Reading a minibinder's interface with a glucose-specific IIA component

A patch of oily side chains mixed with histidines and charged groups poses a chemical problem: a binder must cover the nonpolar surface without leaving polar atoms stranded from water. Such a patch lies on our target, the glucose-specific IIA component of the phosphotransferase system (PTS) from Mycobacteriaceae. All structures and binding outcomes here come from computation, not measurement.

The target sequence is: MTTEVLAPVPGRAVALSEVPDPVFAQGMVGHGAAIDPPHAVVEALAPVSGTLLKLMPHAYIVLTPAKVGVLVHLGLDTVALNGEGFTTHATQGQQVAAGQLIITYDVPAVVAKGLNPVVPVVIMDEREPGRITQRADGEIASGAELFVATE

The starting design, a 70-residue minibinder, is: MSAEEYIELKFKYLARVVQFSKDEAIVEAAISFFRYFVEDISDDEDIVRDANRRLDEMMDEYRERMRARQ

Predicted complex (target, then binder):
Amino acid sequence: MTTEVLAPVPGRAVALSEVPDPVFAQGMVGHGAAIDPPHAVVEALAPVSGTLLKLMPHAYIVLTPAKVGVLVHLGLDTVALNGEGFTTHATQGQQVAAGQLIITYDVPAVVAKGLNPVVPVVIMDEREPGRITQRADGEIASGAELFVATE
Amino acid sequence: MSAEEYIELKFKYLARVVQFSKDEAIVEAAISFFRYFVEDISDDEDIVRDANRRLDEMMDEYRERMRARQ
């Protein structure tokens, strides 16, 4: 079983281990990749089709029909902004298609607050980093394949 | 591995996230996914209810700890 995970934002794809937050970098939440977005307003998309299991102003989980949870987290420590810099376009519990707009992410606003805008994209509870394959590195467009997860 | 054993293993992993994260949203996401997972893997109402009670307590303790820091 494989799950193709699309880039929810454009930018520079990097290894999850490069994210300066040990909870992400050490795979405590799960394994995957990250994207360093341009410093412009970007549209954060659903990385997979499925149910929008959890929706917060700066983060969301899409649950695939195969029961794979994919977390997209917009910026680091951005919970502190209490929704400032983020506009939601979906409702928790909604069925979403891969590439569907979920959150408009005002990256410049986050950077202006001194926060890192990087976007971790991880498979919830994935403890085996080797199950993440075909990980993009470098320039990536929204909707391009970011990585493949195998189970 | 039994459903109960797998649930306990998952609680061990969740505990690390709760211990180390300063971002309530990450903890909330992890707990939300865990609730889904328990209901998916077990049909036993007692197991599911006990797991959800433990998750509620874990989230409450996390929030109290974070407020005490600030």

The binder's first helix lies against target M28, V29, D125 and R127. A loop leads into its second helix, which crosses target strands bearing L53, K54, M56, I61 and L63. Each mutant is built on the incumbent, the best design so far, which is initially the starting design.

We begin with S32Q in the second helix, where the serine rests against target K54. Relative to the incumbent, S32Q is predicted to weaken the interaction. The glutamine hydrogen-bonds to the backbone of target L53, but binder A25 and Y36 lose some packing. The longer side chain probably disturbs how the helix sits.

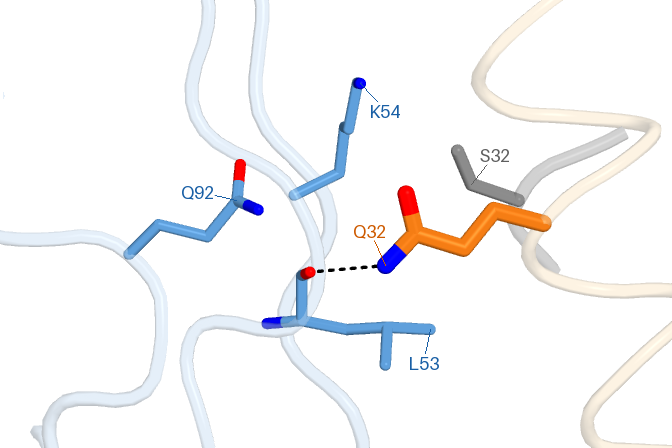
S32Q near target L53 and K54, with the old side chain gray, the new one orange and target residues blue. Dashes in these pictures mark polar contacts in a single prediction; the discussion ignores those that don't recur across predictions.

E28Y replaces a second-helix glutamate that lies along target K54 and forms a salt bridge with it. When E28Y is applied, the modelled binding weakens. Tyrosine only grazes target K54 and M56, so it seems to surrender a charge pair for little packing.

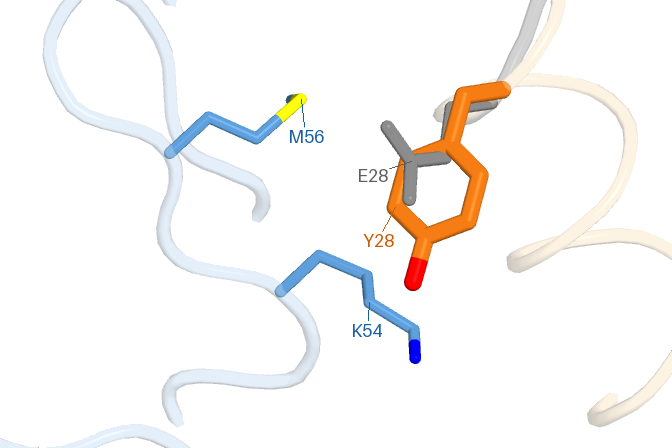
E28Y beside target K54 and M56.

Farther along that helix, Y36W changes a ring that sits on target L53 and L63. This change increases the binder's predicted affinity. Tryptophan keeps both leucines and reaches target K67, while binder F33 gains target I61. The broader ring plausibly covers more nonpolar surface, including the lysine's hydrocarbon stem. This mutant becomes the incumbent.

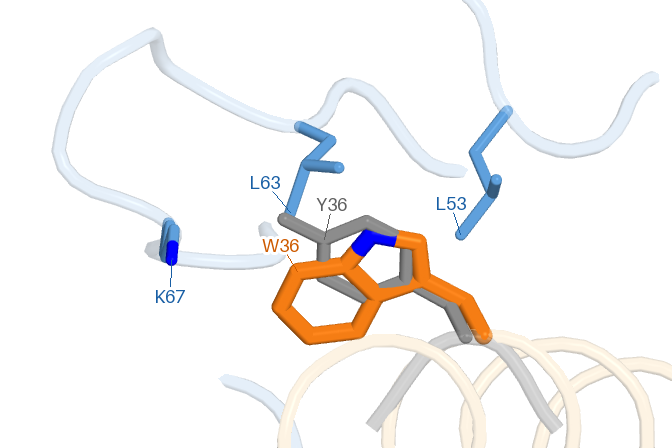
Y36W with target L53, L63 and K67.

A25S alters an alanine near the start of the second helix, nestled against target M56, H58 and V79. It renders the binder more potent in the prediction. Serine retains that packing and hydrogen-bonds to target H58 and H73, apparently satisfying polar neighbours with very little added bulk. A25S is carried forward.

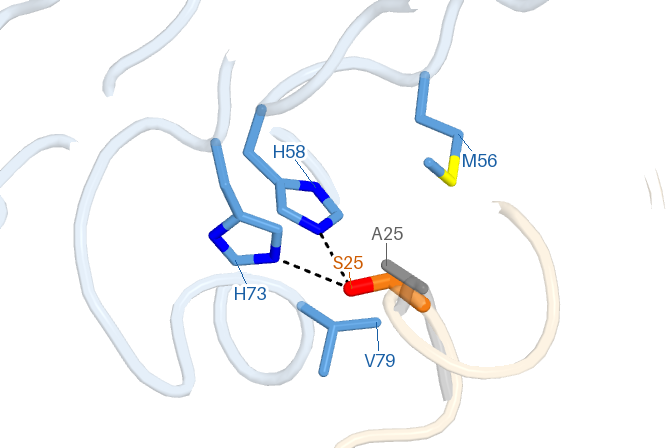
A25S among target M56, H58, H73 and V79.

R16Q/D40N changes both helices: R16 leans on target M28, and D40 forms a salt bridge with target K67. With this pair, the binder is expected to bind about as before, and the incumbent stays. Q16 keeps the methionine contact and hydrogen-bonds to target R127, while N40 loses the salt bridge. A gain may offset a loss, or neither may matter much.

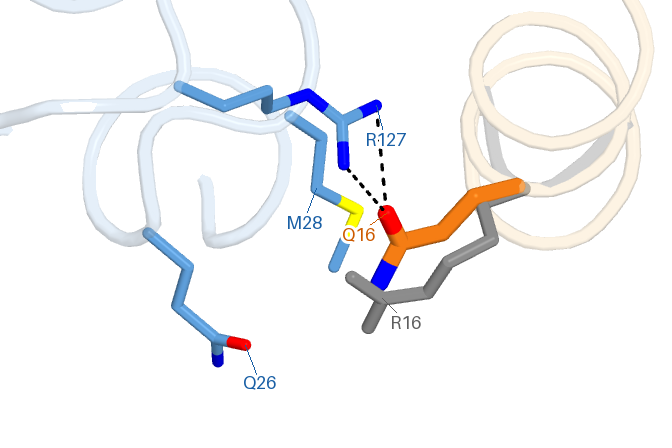
R16Q near target Q26, M28 and R127.

K10P/V17I falls within the first helix, where K10 pairs with target D125 and V17 touches target M28 and V29. Applied to the incumbent, it strongly disfavors predicted binding. I17 keeps the valine's partners, but the salt bridge disappears and binder Y13 moves off target R127. Proline, lacking a backbone hydrogen-bond donor, may distort the helix, though neither change is tested alone.

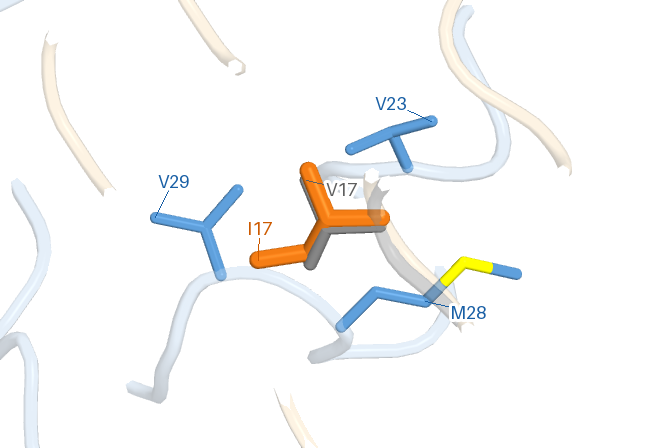
V17I with target V23, M28 and V29.

Y13R replaces that first-helix tyrosine, which in the incumbent lies against target R127. The computed interaction is neither appreciably stronger nor weaker, so the tyrosine stays. Arginine still packs against target R127 despite their like charges, suggesting that an aromatic ring is not essential here.

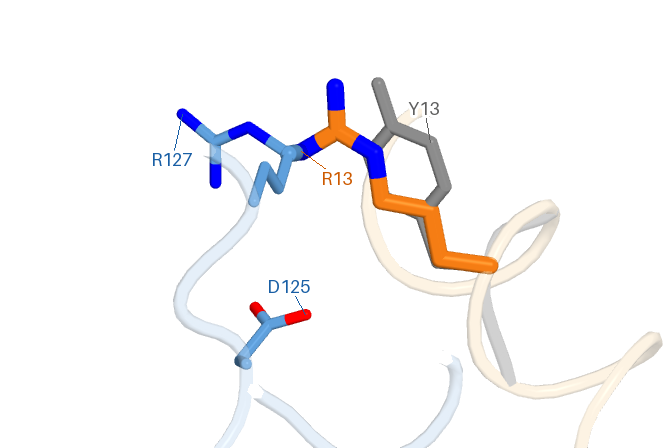
Y13R near target D125 and R127.

In the loop, D23A removes an aspartate that hydrogen-bonds to target H73 and sits near the likewise negative target D77. When D23A is applied, binding is expected to weaken. Alanine only brushes target D77 and V79. Losing the polar contact apparently costs more than relieving any repulsion saves.

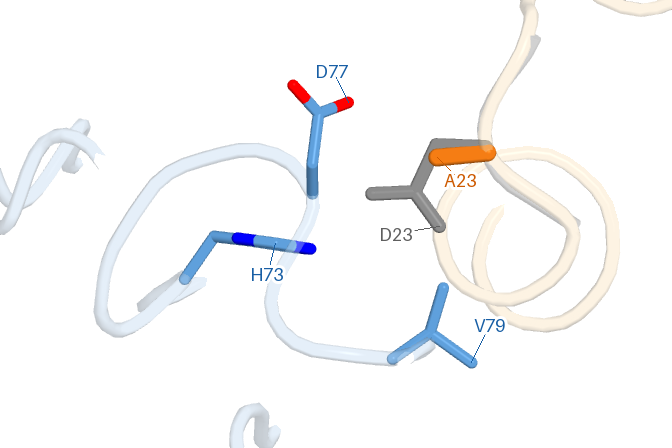
D23A near target H73, D77 and V79.

A29L/S32A alters the middle of the second helix. A29 scarcely reaches target M56, I61, L71 and M124, while S32 rests on target K54. Together, the changes increase predicted affinity. L29 packs against target K54, M56, A59, I61 and L71, and A32 keeps the lysine contact. Binder E28 loses its salt bridge and S25 its bond to target H73. Filling a hydrophobic hollow probably outweighs these losses, although the two changes cannot be credited separately. Both enter the incumbent.

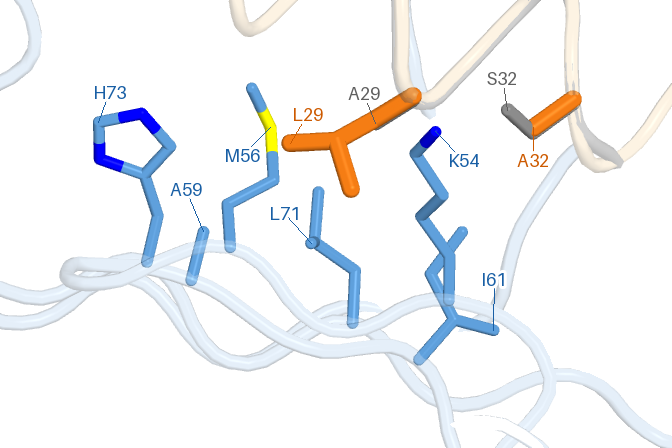
A29L/S32A with target K54, M56, A59, I61, L71 and H73.

L29N replaces the leucine now seated among those mostly nonpolar residues. It renders the binder far less potent by prediction, and the model cannot place it reliably on the target, so its contacts are unknown. Asparagine is close to leucine in size, but burying its amide here would probably cost hydrogen bonds to water with little in return.

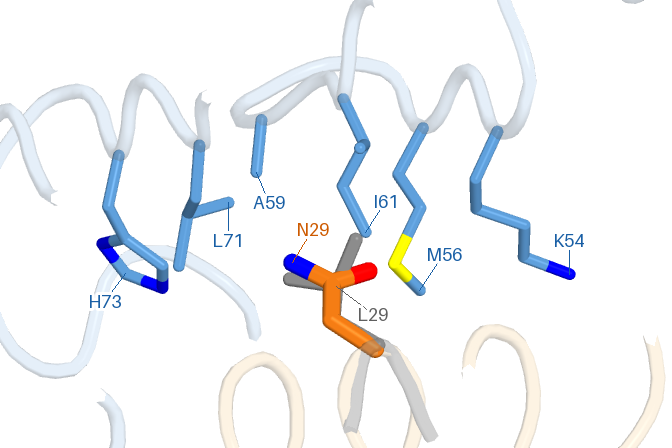
L29N laid onto the incumbent's pose, with target K54, M56, A59, I61, L71 and H73.

F20A trims a ring at the end of the first helix that contacts target M28. With F20A, the modelled binder holds the target about as avidly as before, and is not adopted. Alanine still touches the methionine, so most of the ring appears to contribute little.

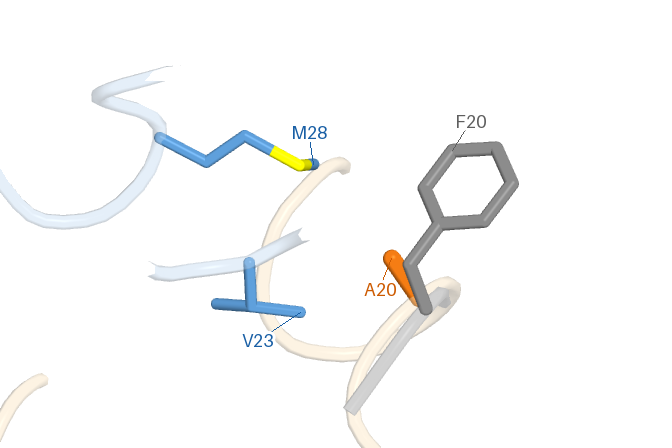
F20A beside target V23 and M28.

I26V shortens a second-helix side chain lying on target F24. Applied to the incumbent, it is roughly binding-neutral in the calculation, and isoleucine stays. Valine preserves the contact, which suggests that either branched hydrophobe suffices.

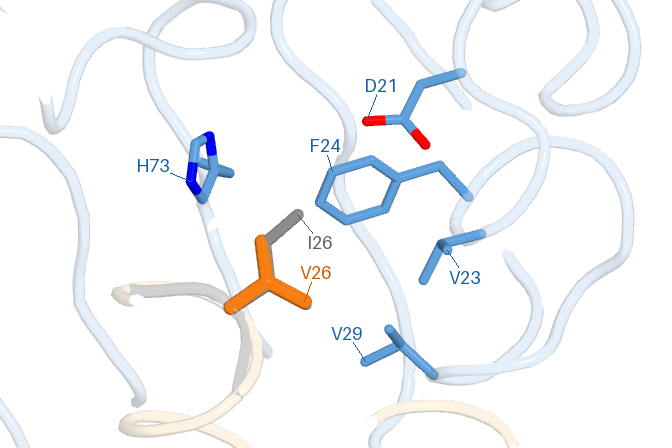
I26V near target V23, F24, V29 and H73.

W36L replaces the tryptophan spanning target L53, L63 and K67. Relative to the incumbent, W36L makes the predicted interaction weaker. Leucine keeps the two target leucines but falls short of K67, and binder L29 loses target A59 and L71. As with tyrosine, the smaller side chain seems to cover this patch less well.

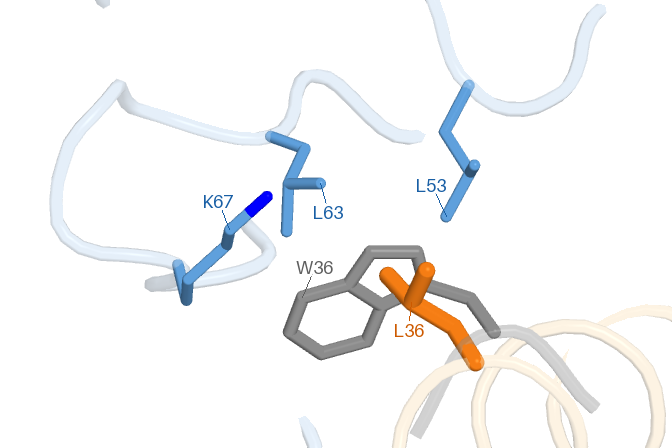
W36L with target L53, L63 and K67.

S25I changes the serine that touches target M56 and V79 and hydrogen-bonds to target H58. When S25I is applied, binding should weaken sharply, according to the model. Isoleucine contacts the same residues but cannot make the hydrogen bond, and binder L29 loses target A59. Since alanine also lacks that bond and is accommodated, bulk is probably part of the penalty.

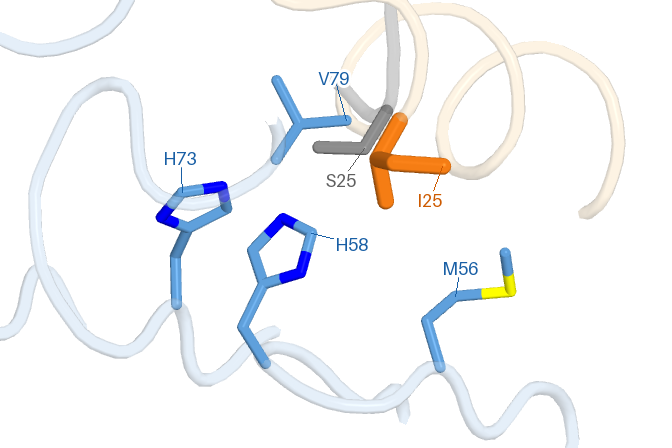
S25I among target M56, H58, H73 and V79.

F33L replaces a second-helix ring lying across target I61, G69, M124 and D125. This change greatly decreases predicted affinity. Leucine keeps target G69 and M124 and picks up L53, but leaves I61 and D125, while binder K10 switches its salt bridge to target E126. A flat ring likely fits the surface over the glycine better.

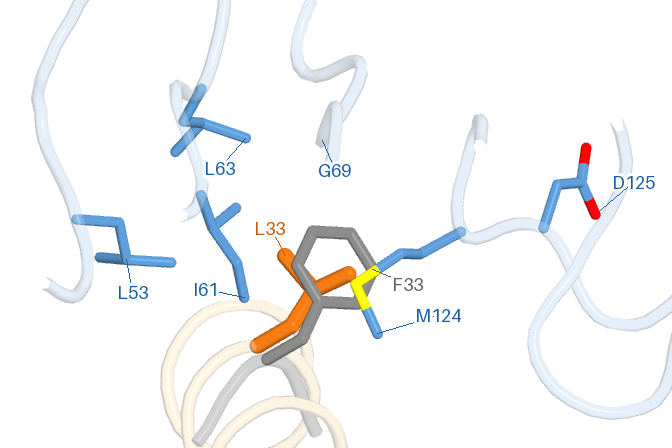
F33L with target L53, I61, L63, G69, M124 and D125.

Back in the loop, S21L changes a serine that hardly meets target V23. It renders the binder less potent in the computed comparison. Leucine does pack against that valine, but binder K10, R16 and V17 each lose packing. The new contact may come at the price of nudging the first helix.

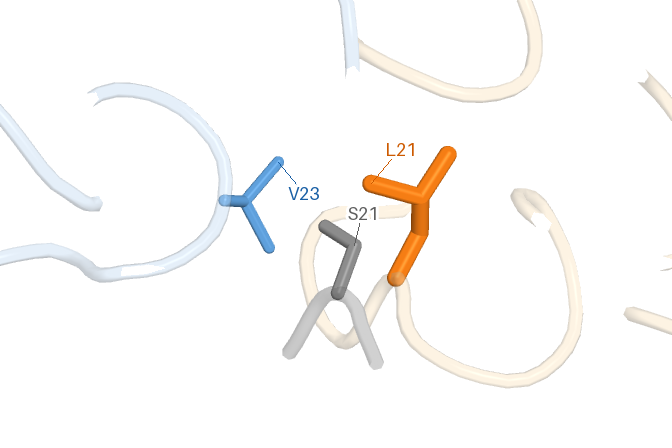
S21L beside target V23.

D23V/W36F changes the loop aspartate, now against target V79 and near D77, and the tryptophan on target L53, L63 and K67. With both, the binder is predicted to bind far less avidly. V23 in the binder makes only glancing contact, while F36 keeps the tryptophan's partners. Other replacements at each position also lower predicted binding, so either change could contribute; the contacts do not explain so large a drop.

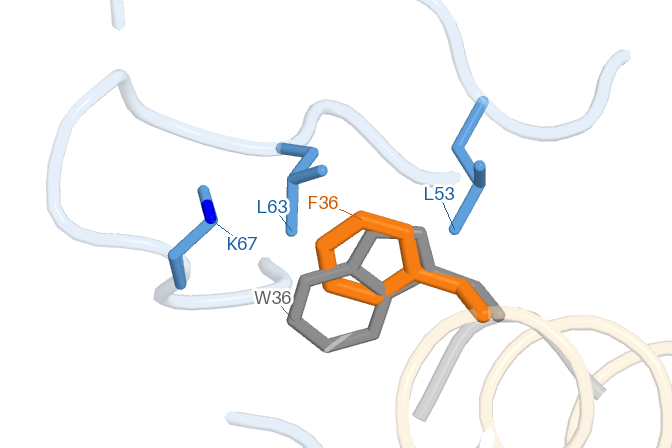
W36F with target L53, L63 and K67.

S25F puts a ring in place of the serine that meets target M56, H58 and V79. Applied to the incumbent, it heavily disfavors modelled binding. The binder shifts, and F25 lands against target K54, M56, A59, Y60 and L71, away from H58 and V79. As with isoleucine, the original space seems too tight.

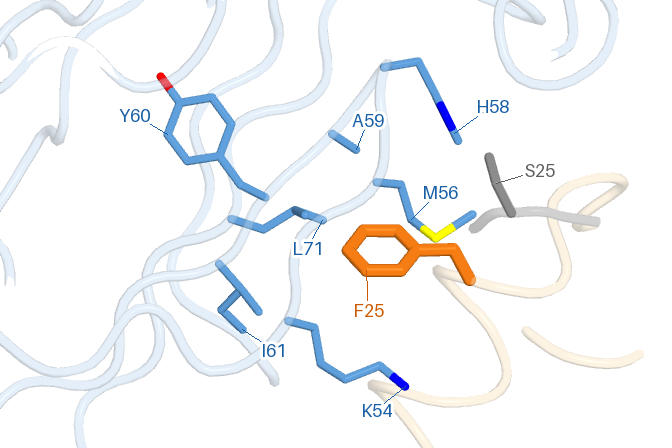
S25F with target K54, M56, H58, A59, Y60, I61 and L71.

The best design overall carries A25S/A29L/S32A/Y36W. It is predicted to bind far better than the starting design, and its interface is modelled with confidence.

Its sequence is: MSAEEYIELKFKYLARVVQFSKDESIVELAIAFFRWFVEDISDDEDIVRDANRRLDEMMDEYRERMRARQ

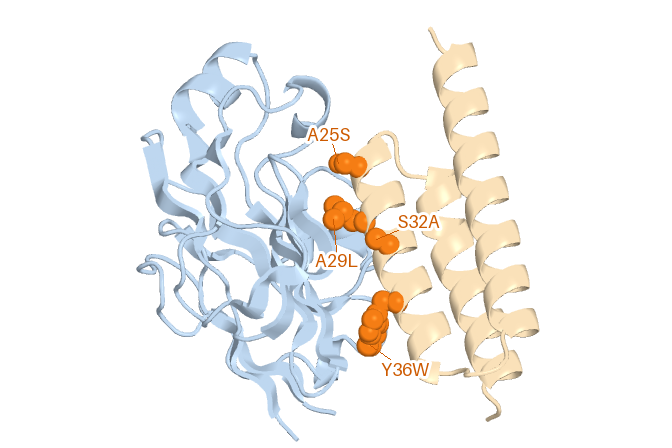
The final complex, with the target pale blue, the binder pale orange and side chains that differ from the start as orange spheres.

The predictions favor a binder whose second helix carries the interface with well-fitted hydrophobes: leucine at 29 among target M56, A59, I61 and L71, phenylalanine at 33 over target G69 and M124, and tryptophan at 36 across target L53, L63 and K67. They favor small side chains alongside these, with serine at 25 bonding to target H58 and alanine at 32, the latter tested only together with L29. Aspartate at 23 is worth keeping, as probably is K10 opposite target D125, while binder positions 13, 20 and 26 tolerate the replacements tried.

The same predictions argue against bulk at 25, longer side chains at 21 or 32, a polar amide at 29, smaller residues at 33 or 36, tyrosine at 28 and, tentatively, proline in the first helix. On this target, an added contact seems to help only when it fits the space available.